Side-chain replacements in an antibody Fv against a DUF3997 protein

The target is a bacterial DUF3997 domain-containing protein.

Target sequence: MFINRKGLKISVLMALMLLLAGCGPSDERLVGPYLLAHIDSQKDMYLCYELPEGNCVGRIQKTVFAVGWDERYIVAKRHPDNDRKIVQYFFLEMEKDSVTGPMTEESFHQHARLLGLPAFSKTIRQLE

Starting Fv, with heavy (HC) and light (LC) chains each numbered sequentially: VH: EVQLVQSGAEVKKPGASVKVSCKASGYTFTDSYMHWVRQAPGQGLEWIGGIDPEFGITFYRRKFQGRVTMTADTSTSTVYMELSSLRSEDTAVYYCARSLSGTTAFFYWGQGTLVTVSS VL: DVQVTQSPSSLSASVGDRVTITCRSSESLTDGGGTKLLSWYLHKPGKAPQLLIYEADNRASGVPDRFSGSGSGTDFTLTISSLQPEDFATYYCQQSYSSPLTFGQGTKVEIK

In silico complex, binder last:
């Protein structure tokens, strides 16, 4: 077992519990089975689907910094590879559990108008 | 030169289906949305729906939901619109129309396809 | 659904006349970036529609400058400053602010 400089030990058992549990104390439920979650820090923020046994399976990978939702759709923005200069847009249709993206802002707004996607309602300012 | 070339006129009986094609050339097919607009005799223009060929996302006007299917074949740069359970009210000229990225104004139109539904 | 309603439904005019057609939307057509999502088309029997104006006031490529668009919010106008013989047609406005995309009922411009 390795001790890192931040005083945080990540054991195989702890990592396994996070993978199996799916909904930890840092998780936030958006709608139905869909959560915003992170493993070590907010820089790991991602969108996931909570299974009945409690595991949360990824849908939109880190670093998600803004989301919005209604009863049909979830919309999300992320910075790929922790690069704050790049914004990728996604939407998820909950009935099909289907993710579309990454796409540009321009492409996203066109989809938003045509499908009636919800507005972004939650932004994590320190990740923006 | 952007061109949208549609399949020829169709005569159908009530209850049948029709599949109209729209072959695109002169631009990168996946960069633009393709829409379908119709005009029945003596009527105005009516938007039916459209497709994003890049993601395969379709968007249909509610009154056509369940009767219309739009598909795109990127290998042939062709969009198809299939309308099922045809009625006499579906008699119209059907147009494919291309919007540009960032706007949904229809800059380019196919020549139109007359679909006649008669007993 | 966002509805757009044109006025008048038809008009008679002579070559050289100034023609004004209005389009009223049930909702504002301005998006978050300030873009006014209203277009105008010309349509003649047996031909495909032709885009005249997009985003309320931008003339499409190849459209003569006698055609102009104006307006904001819910009220929009197409103006033909001096009607030409080729301008006798039906004109449609179309909103692209939200799905479903909707056209006005049309304005038929006929020779007097």
């Amino acid at each position: 077992m390795f001790i890192n400089r931040k005083g945080l030990k990540i054991s195989v058992l702890m990592a396994l519990m996070l993978l199996l549990a799916g909904c930890g104390p840092s998780d936030e439920r958006l709608v139905g089975p869909y959560l915003l979650a992170h493993i070590d820090s907010q820089k790991d923020m991602y969108l996931c689907y909570e299974l009945p046994e409690g595991n949360c399976v990824g849908r939109i990978q880190k670093t998600v910094f803004a989301v919005g939702w209604d009863e049909r759709y979830i919309v999300a923005k992320r910075h790929p590879d922790n690069d704050r200069k790049i914004v990728q847009y996604f939407f998820l249709e909950m009935e099909k559990d289907s993710v579309t993206g990454p796409m540009t802002e321009e492409s996203f707004h066109q989809h938003a108008r045509l499908l009636g996607l919800p507005a972004f309602s939650k932004t994590i300012r320190q990740l923006e | 030169e952007v061109q949208l070339v549609q399949s020829g006129a169709e005569v159908k009986k009530p209850g049948a289906s029709v599949k109209v094609s729209c072959k695109a050339s002169g631009y990168t097919f996946t960069d633009s949305y393709m829409h379908w607009v119709r005009q029945a005799p003596g009527q105005g223009l009516e938007w039916i729906g459209g497709i994003d060929p890049e993601f395969g996302i379709t968007f249909y006007r509610r009154k056509f939901q369940g009767r219309v299917t739009m598909t795109a074949d990127t290998s042939t740069s062709t969009v198809y619109m299939e309308l099922s359970s045809l009625r006499s009210e579906d008699t119209a000229v059907y147009y494919c129309a291309r919007s540009l990225s960032g706007t949904t104004a229809f800059f380019y139109w196919g020549q139109g396809t007359l679909v006649t539904v008669s007993s | 659904d966002v509805q757009v309603t044109q006025s008048p439904s038809s008009l008679s005019a002579s070559v050289g006349d100034r023609v004004t057609i209005t389009c009223r939307s049930s909702e504002s057509l301005t998006d978050g970036g300030g873009t006014k999502l209203l277009s105008w088309y010309l349509h003649k029997p047996g031909k495909a529609p032709q885009l005249l104006i997009y985003e309320a006031d931008n003339r499409a490529s190849g459209v003569p400058d006698r055609f102009s668009g104006s307006g904001s919010g819910t009220d929009f106008t197409l103006t033909i400053s001096s009607l030409q013989p080729e301008d006798f047609a039906t004109y449609y406005c179309q909103q692209s602010y939200s799905s479903p995309l909707t056209f006005g009922q049309g304005t038929k411009v006929e020779i007097k």

All structures and binding effects described here are predicted by computation, and none has been measured.

Step 1. HC Gly102Glu/LC Leu37Tyr changes a CDR-H3 glycine that grazes target Glu106 and Gln110, and a CDR-L1 leucine that rests against target Arg113. The modelled interface deteriorates relative to the starting design, which remains the baseline, the best design so far. The variant has no reliable pose. Glutamate may be repelled by target Glu106, or tyrosine may crowd the arginine, but the effects cannot be separated.

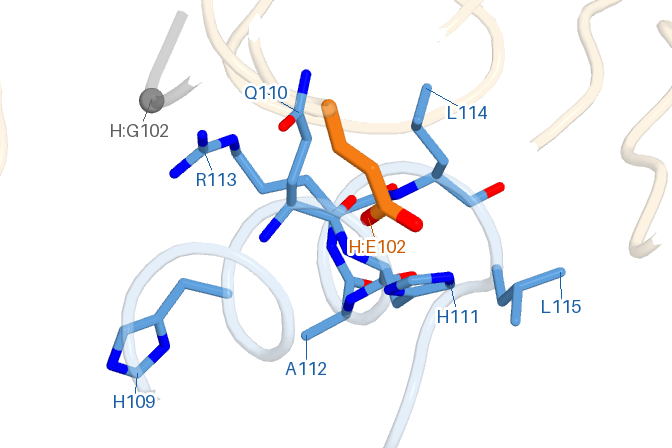
HC Gly102Glu overlaid on the baseline pose, with the old residue in gray, the new one in orange and target His109 through Leu115 in blue. The close-ups each come from a single predicted structure, whose polar contacts are dashed; some don't hold up in repeat predictions, and the text doesn't count them.

Step 2. HC Leu100Tyr replaces a CDR-H3 leucine in marginal contact with target Gln110. The replacement is predicted to be deleterious and is dropped. The variant cannot be placed with confidence, and so faint an original contact does not explain the loss. The leucine may help to shape its own loop.

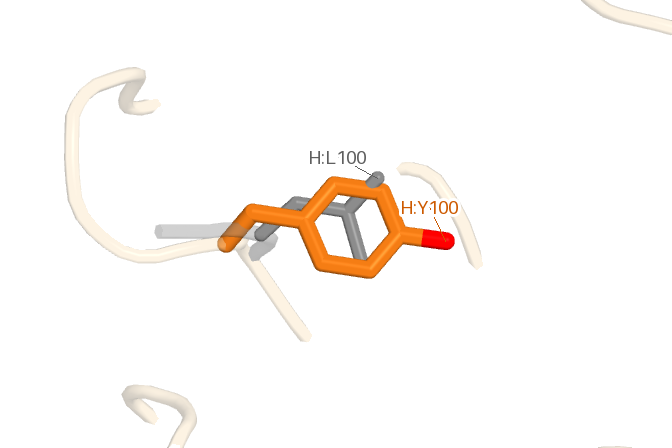
HC Leu100Tyr, with no target residue near enough to be drawn.

Step 3. LC Tyr97Leu removes a CDR-L3 ring that only brushes target Arg113. The change is predicted to be neutral, and the baseline keeps its tyrosine. Leucine touches the arginine just as lightly, suggesting that neither side chain contributes much to the interface.

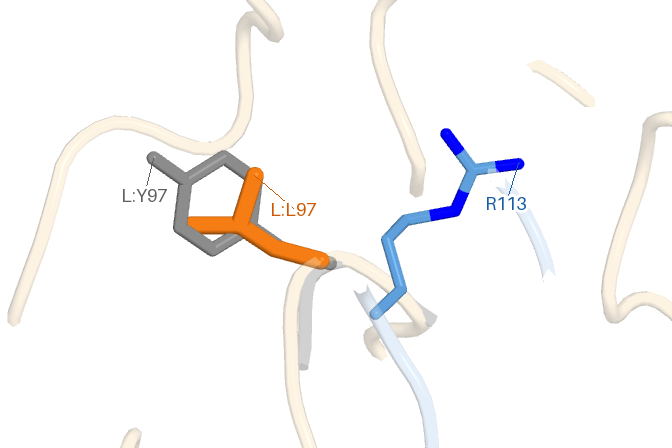
LC Tyr97Leu beside target Arg113.

Step 4. LC Leu101Val shortens a CDR-L3 side chain that lies against target Leu114. The modelled interface deteriorates, so leucine stays. No dependable pose emerges. Valine is also hydrophobic, but it is one carbon shorter and may fail to reach the target leucine.

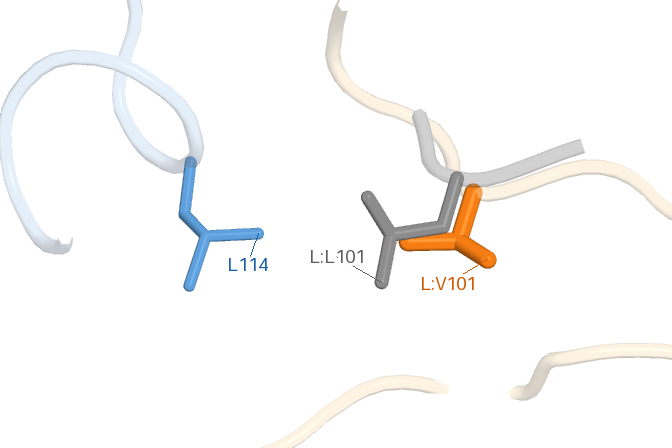
LC Leu101Val with target Leu114.

Step 5. HC Thr103His/LC Leu101Ile alters the same contact with target Leu114, along with a CDR-H3 threonine whose backbone hydrogen-bonds to target Gln110. The pair is predicted to be deleterious and is set aside. The new contacts are uncertain. Isoleucine branches closer to the backbone than leucine and may fit less well, although histidine could equally be disturbing CDR-H3.

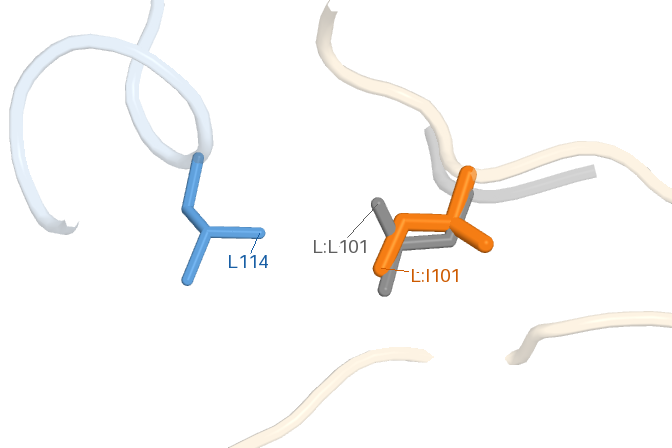
LC Leu101Ile with target Leu114.

Step 6. HC Ile57Asn/Phe59Trp changes two CDR-H2 residues. The isoleucine sits against target Phe91, Thr100, His111 and Leu115, and the phenylalanine against target Leu114 and Leu115. The modelled interface deteriorates, and neither replacement is kept. With no trustworthy pose, the cause is an inference: polar asparagine may suit this largely hydrophobic patch poorly, and tryptophan may be too bulky.

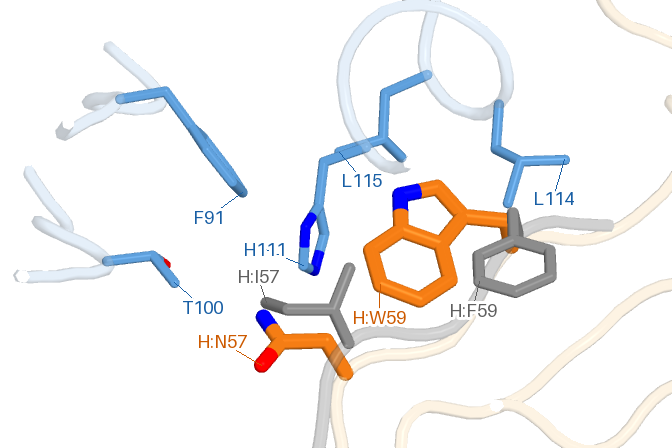
HC Ile57Asn/Phe59Trp overlaid on the baseline pose, with target Phe91, Thr100, His111, Leu114 and Leu115.

Step 7. HC Asp52Gln replaces the CDR-H2 aspartate that hydrogen-bonds to target His111. This is predicted to be deleterious, leaving the baseline unchanged. The variant's position on the target is unresolved. Glutamine can also form hydrogen bonds, but it is longer and uncharged, so the histidine may be better served by a short carboxylate.

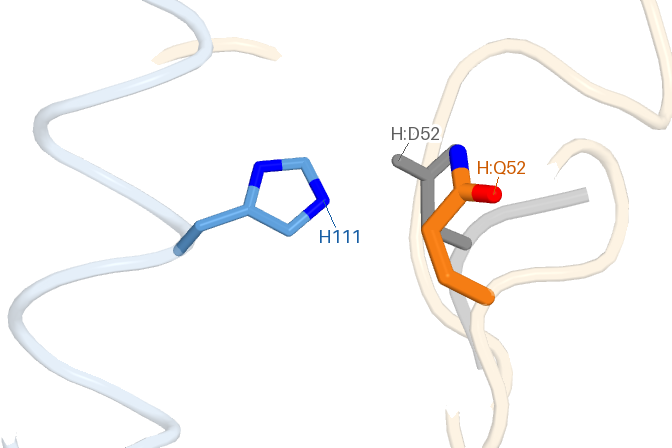
HC Asp52Gln with target His111.

Step 8. HC Tyr33Phe removes the hydroxyl from a CDR-H1 tyrosine that lies against target Gln110, His111 and Leu114 and hydrogen-bonds to the histidine. The modelled interface improves greatly, and the variant becomes the baseline. Phenylalanine keeps the packing without the hydrogen bond. Nearby, HC Asp52 now packs against target His111 while HC Phe55 loses that contact, and HC Ser101 gains a hydrogen bond to target Glu106. The ring appears to be the useful part, and burying the hydroxyl may cost more than its bond returns.

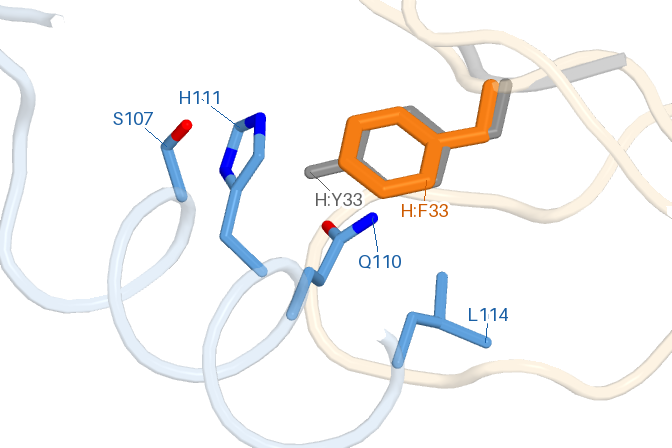
HC Tyr33Phe among target Ser107, Gln110, His111 and Leu114.

Step 9. HC Ser101Gly/LC Leu101Thr changes the serine now bonded to target Glu106 and the leucine that meets target Leu114. The combination is predicted to be deleterious and is not carried forward. The new glycine forms backbone hydrogen bonds to target Glu106 and Gln110, and HC Gly102 gains one to target Arg113. However, threonine makes no lasting target contact, and LC Ser99 loses its backbone bond to that arginine. Lost hydrophobic packing plausibly outweighs the new bonds, in keeping with step 4, though neither replacement is tested alone.

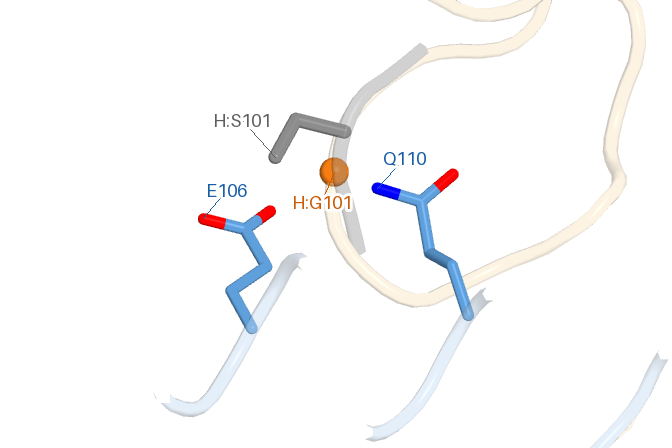
HC Ser101Gly with target Glu106 and Gln110.

Step 10. HC Gly102Pro replaces a glycine whose backbone hydrogen-bonds to target Glu106 in the current baseline. The modelled interface deteriorates sharply, and glycine stays. No reliable pose is found. Proline lacks a backbone amide hydrogen and restricts the chain's geometry, so it may break that bond or distort the loop. A need for glycine's small size and flexibility would also fit step 1.

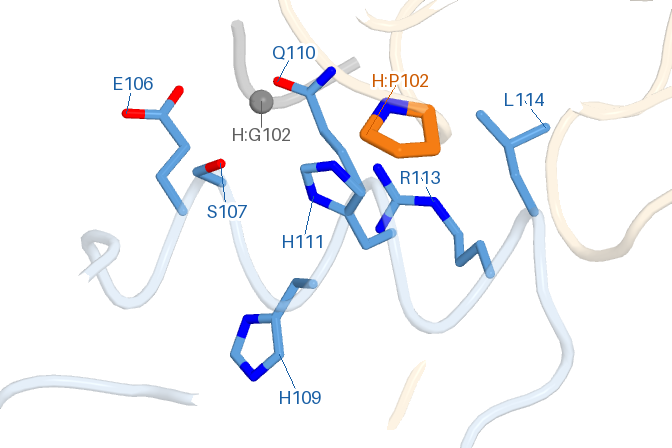
HC Gly102Pro overlaid on the baseline pose, with target residues including Glu106, Gln110 and Arg113.

Step 11. LC Ser96Arg puts a long, positive side chain in place of a CDR-L3 serine that just reaches target Arg113. The replacement is predicted to be deleterious and is discarded. The new arginine only skims target Gln110 and Arg113. These contacts explain little, but repulsion between the two arginines is a reasonable guess.

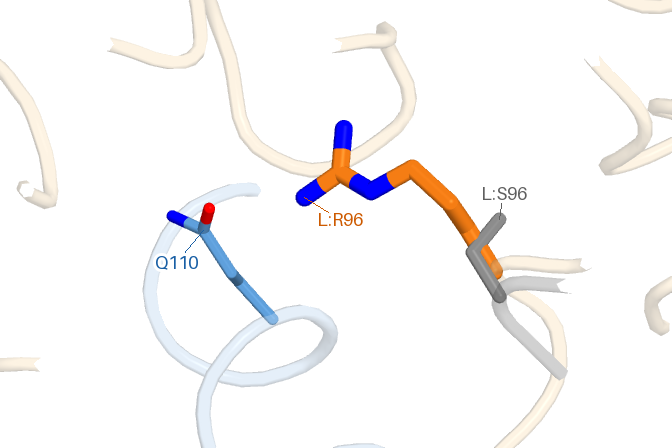
LC Ser96Arg with target Gln110.

Step 12. HC Phe59Trp, now on its own, enlarges a ring that contacts target His111, Leu114 and Leu115 in the baseline. The modelled interface deteriorates severely, so phenylalanine is retained. Tryptophan holds only target Leu114, and the backbone bond between LC Ser99 and target Arg113 disappears. The larger ring probably fits poorly enough to shift the neighbouring light chain, and it may also account for some of the loss in step 6.

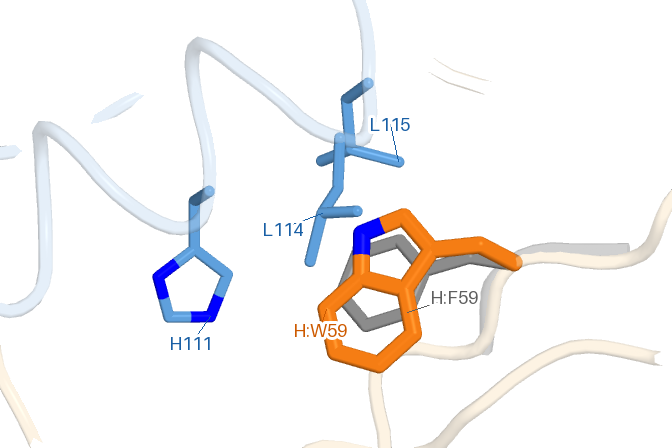
HC Phe59Trp with target His111, Leu114 and Leu115.

Step 13. HC Thr104Leu exchanges a CDR-H3 threonine that makes only glancing contact with target Arg113. The replacement is predicted to be beneficial and joins the baseline. Leucine nestles against target Gln110, Arg113 and Leu114, although HC Ser101 gives up its hydrogen bond to target Glu106. The longer nonpolar side chain seems to fill space along the target helix, where even glutamine and arginine offer hydrocarbon segments for packing.

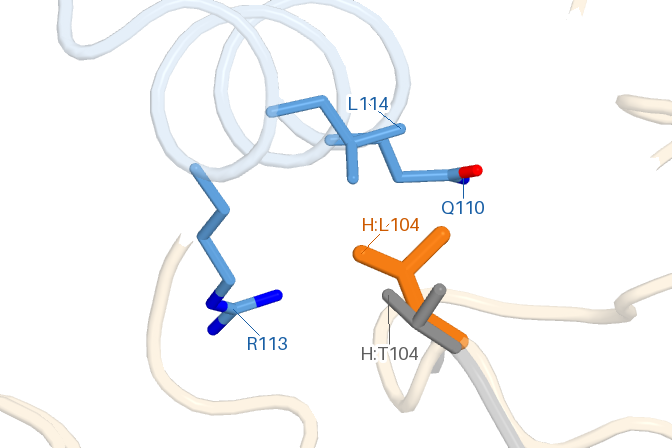
HC Thr104Leu with target Gln110, Arg113 and Leu114.

Step 14. LC Ser96Glu/Ser99Gly changes two CDR-L3 serines. The first lightly touches target Arg113. The second shares a backbone-to-backbone hydrogen bond with that arginine, and both packs against target Leu114 and bonds to its backbone. The modelled interface improves, and both replacements are kept. Glutamate still only grazes the arginine, while glycine retains just the backbone-to-backbone bond. Elsewhere, HC Leu100 and Thr103 gain backbone hydrogen bonds to target Gln110. A negative charge near the arginine may help, mirroring step 11, or glycine may let the loops settle differently, but neither can be credited alone.

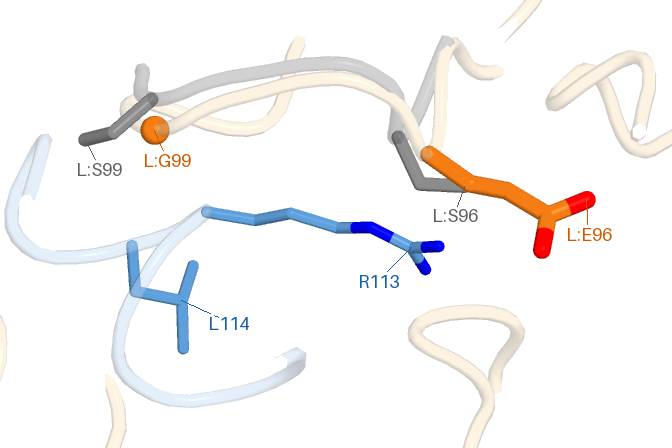
LC Ser96Glu/Ser99Gly with target Arg113 and Leu114.

The best design overall carries HC Tyr33Phe/Thr104Leu and LC Ser96Glu/Ser99Gly. Its interface is modelled with confidence and is predicted to be far better than that of the starting design.

Final sequence: VH: EVQLVQSGAEVKKPGASVKVSCKASGYTFTDSFMHWVRQAPGQGLEWIGGIDPEFGITFYRRKFQGRVTMTADTSTSTVYMELSSLRSEDTAVYYCARSLSGTLAFFYWGQGTLVTVSS VL: DVQVTQSPSSLSASVGDRVTITCRSSESLTDGGGTKLLSWYLHKPGKAPQLLIYEADNRASGVPDRFSGSGSGTDFTLTISSLQPEDFATYYCQQEYSGPLTFGQGTKVEIK

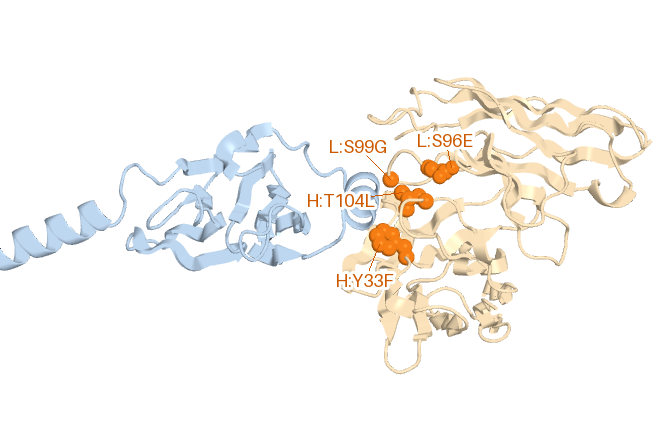
The whole final complex, with the target in pale blue, the binder in pale orange and the side chains that differ from the start as orange spheres.

The predictions favor a binder that fits nonpolar side chains closely around the helical target residues Gln110, His111, Arg113, Leu114 and Leu115. Phenylalanine is preferred at HC 33 and HC 59, and leucine at HC 104 and LC 101, all converging on target Leu114 alongside framework HC Trp47. HC Phe55 and Ile57 extend the packing toward the target's strands.

The favored polar contacts are a short acid at HC 52 for target His111, a salt bridge from LC Asp31 to target Arg113, and backbone hydrogen bonds from CDR-H3 to target Gln110 and from LC 99 to target Arg113. Glutamate at LC 96 and glycine at LC 99 are favored as a pair, and HC Leu100 and Gly102 are best retained. The predictions argue against a hydroxyl on the HC 33 ring, a larger ring at HC 59, a shorter side chain at LC 101, proline at HC 102 and a positive charge at LC 96.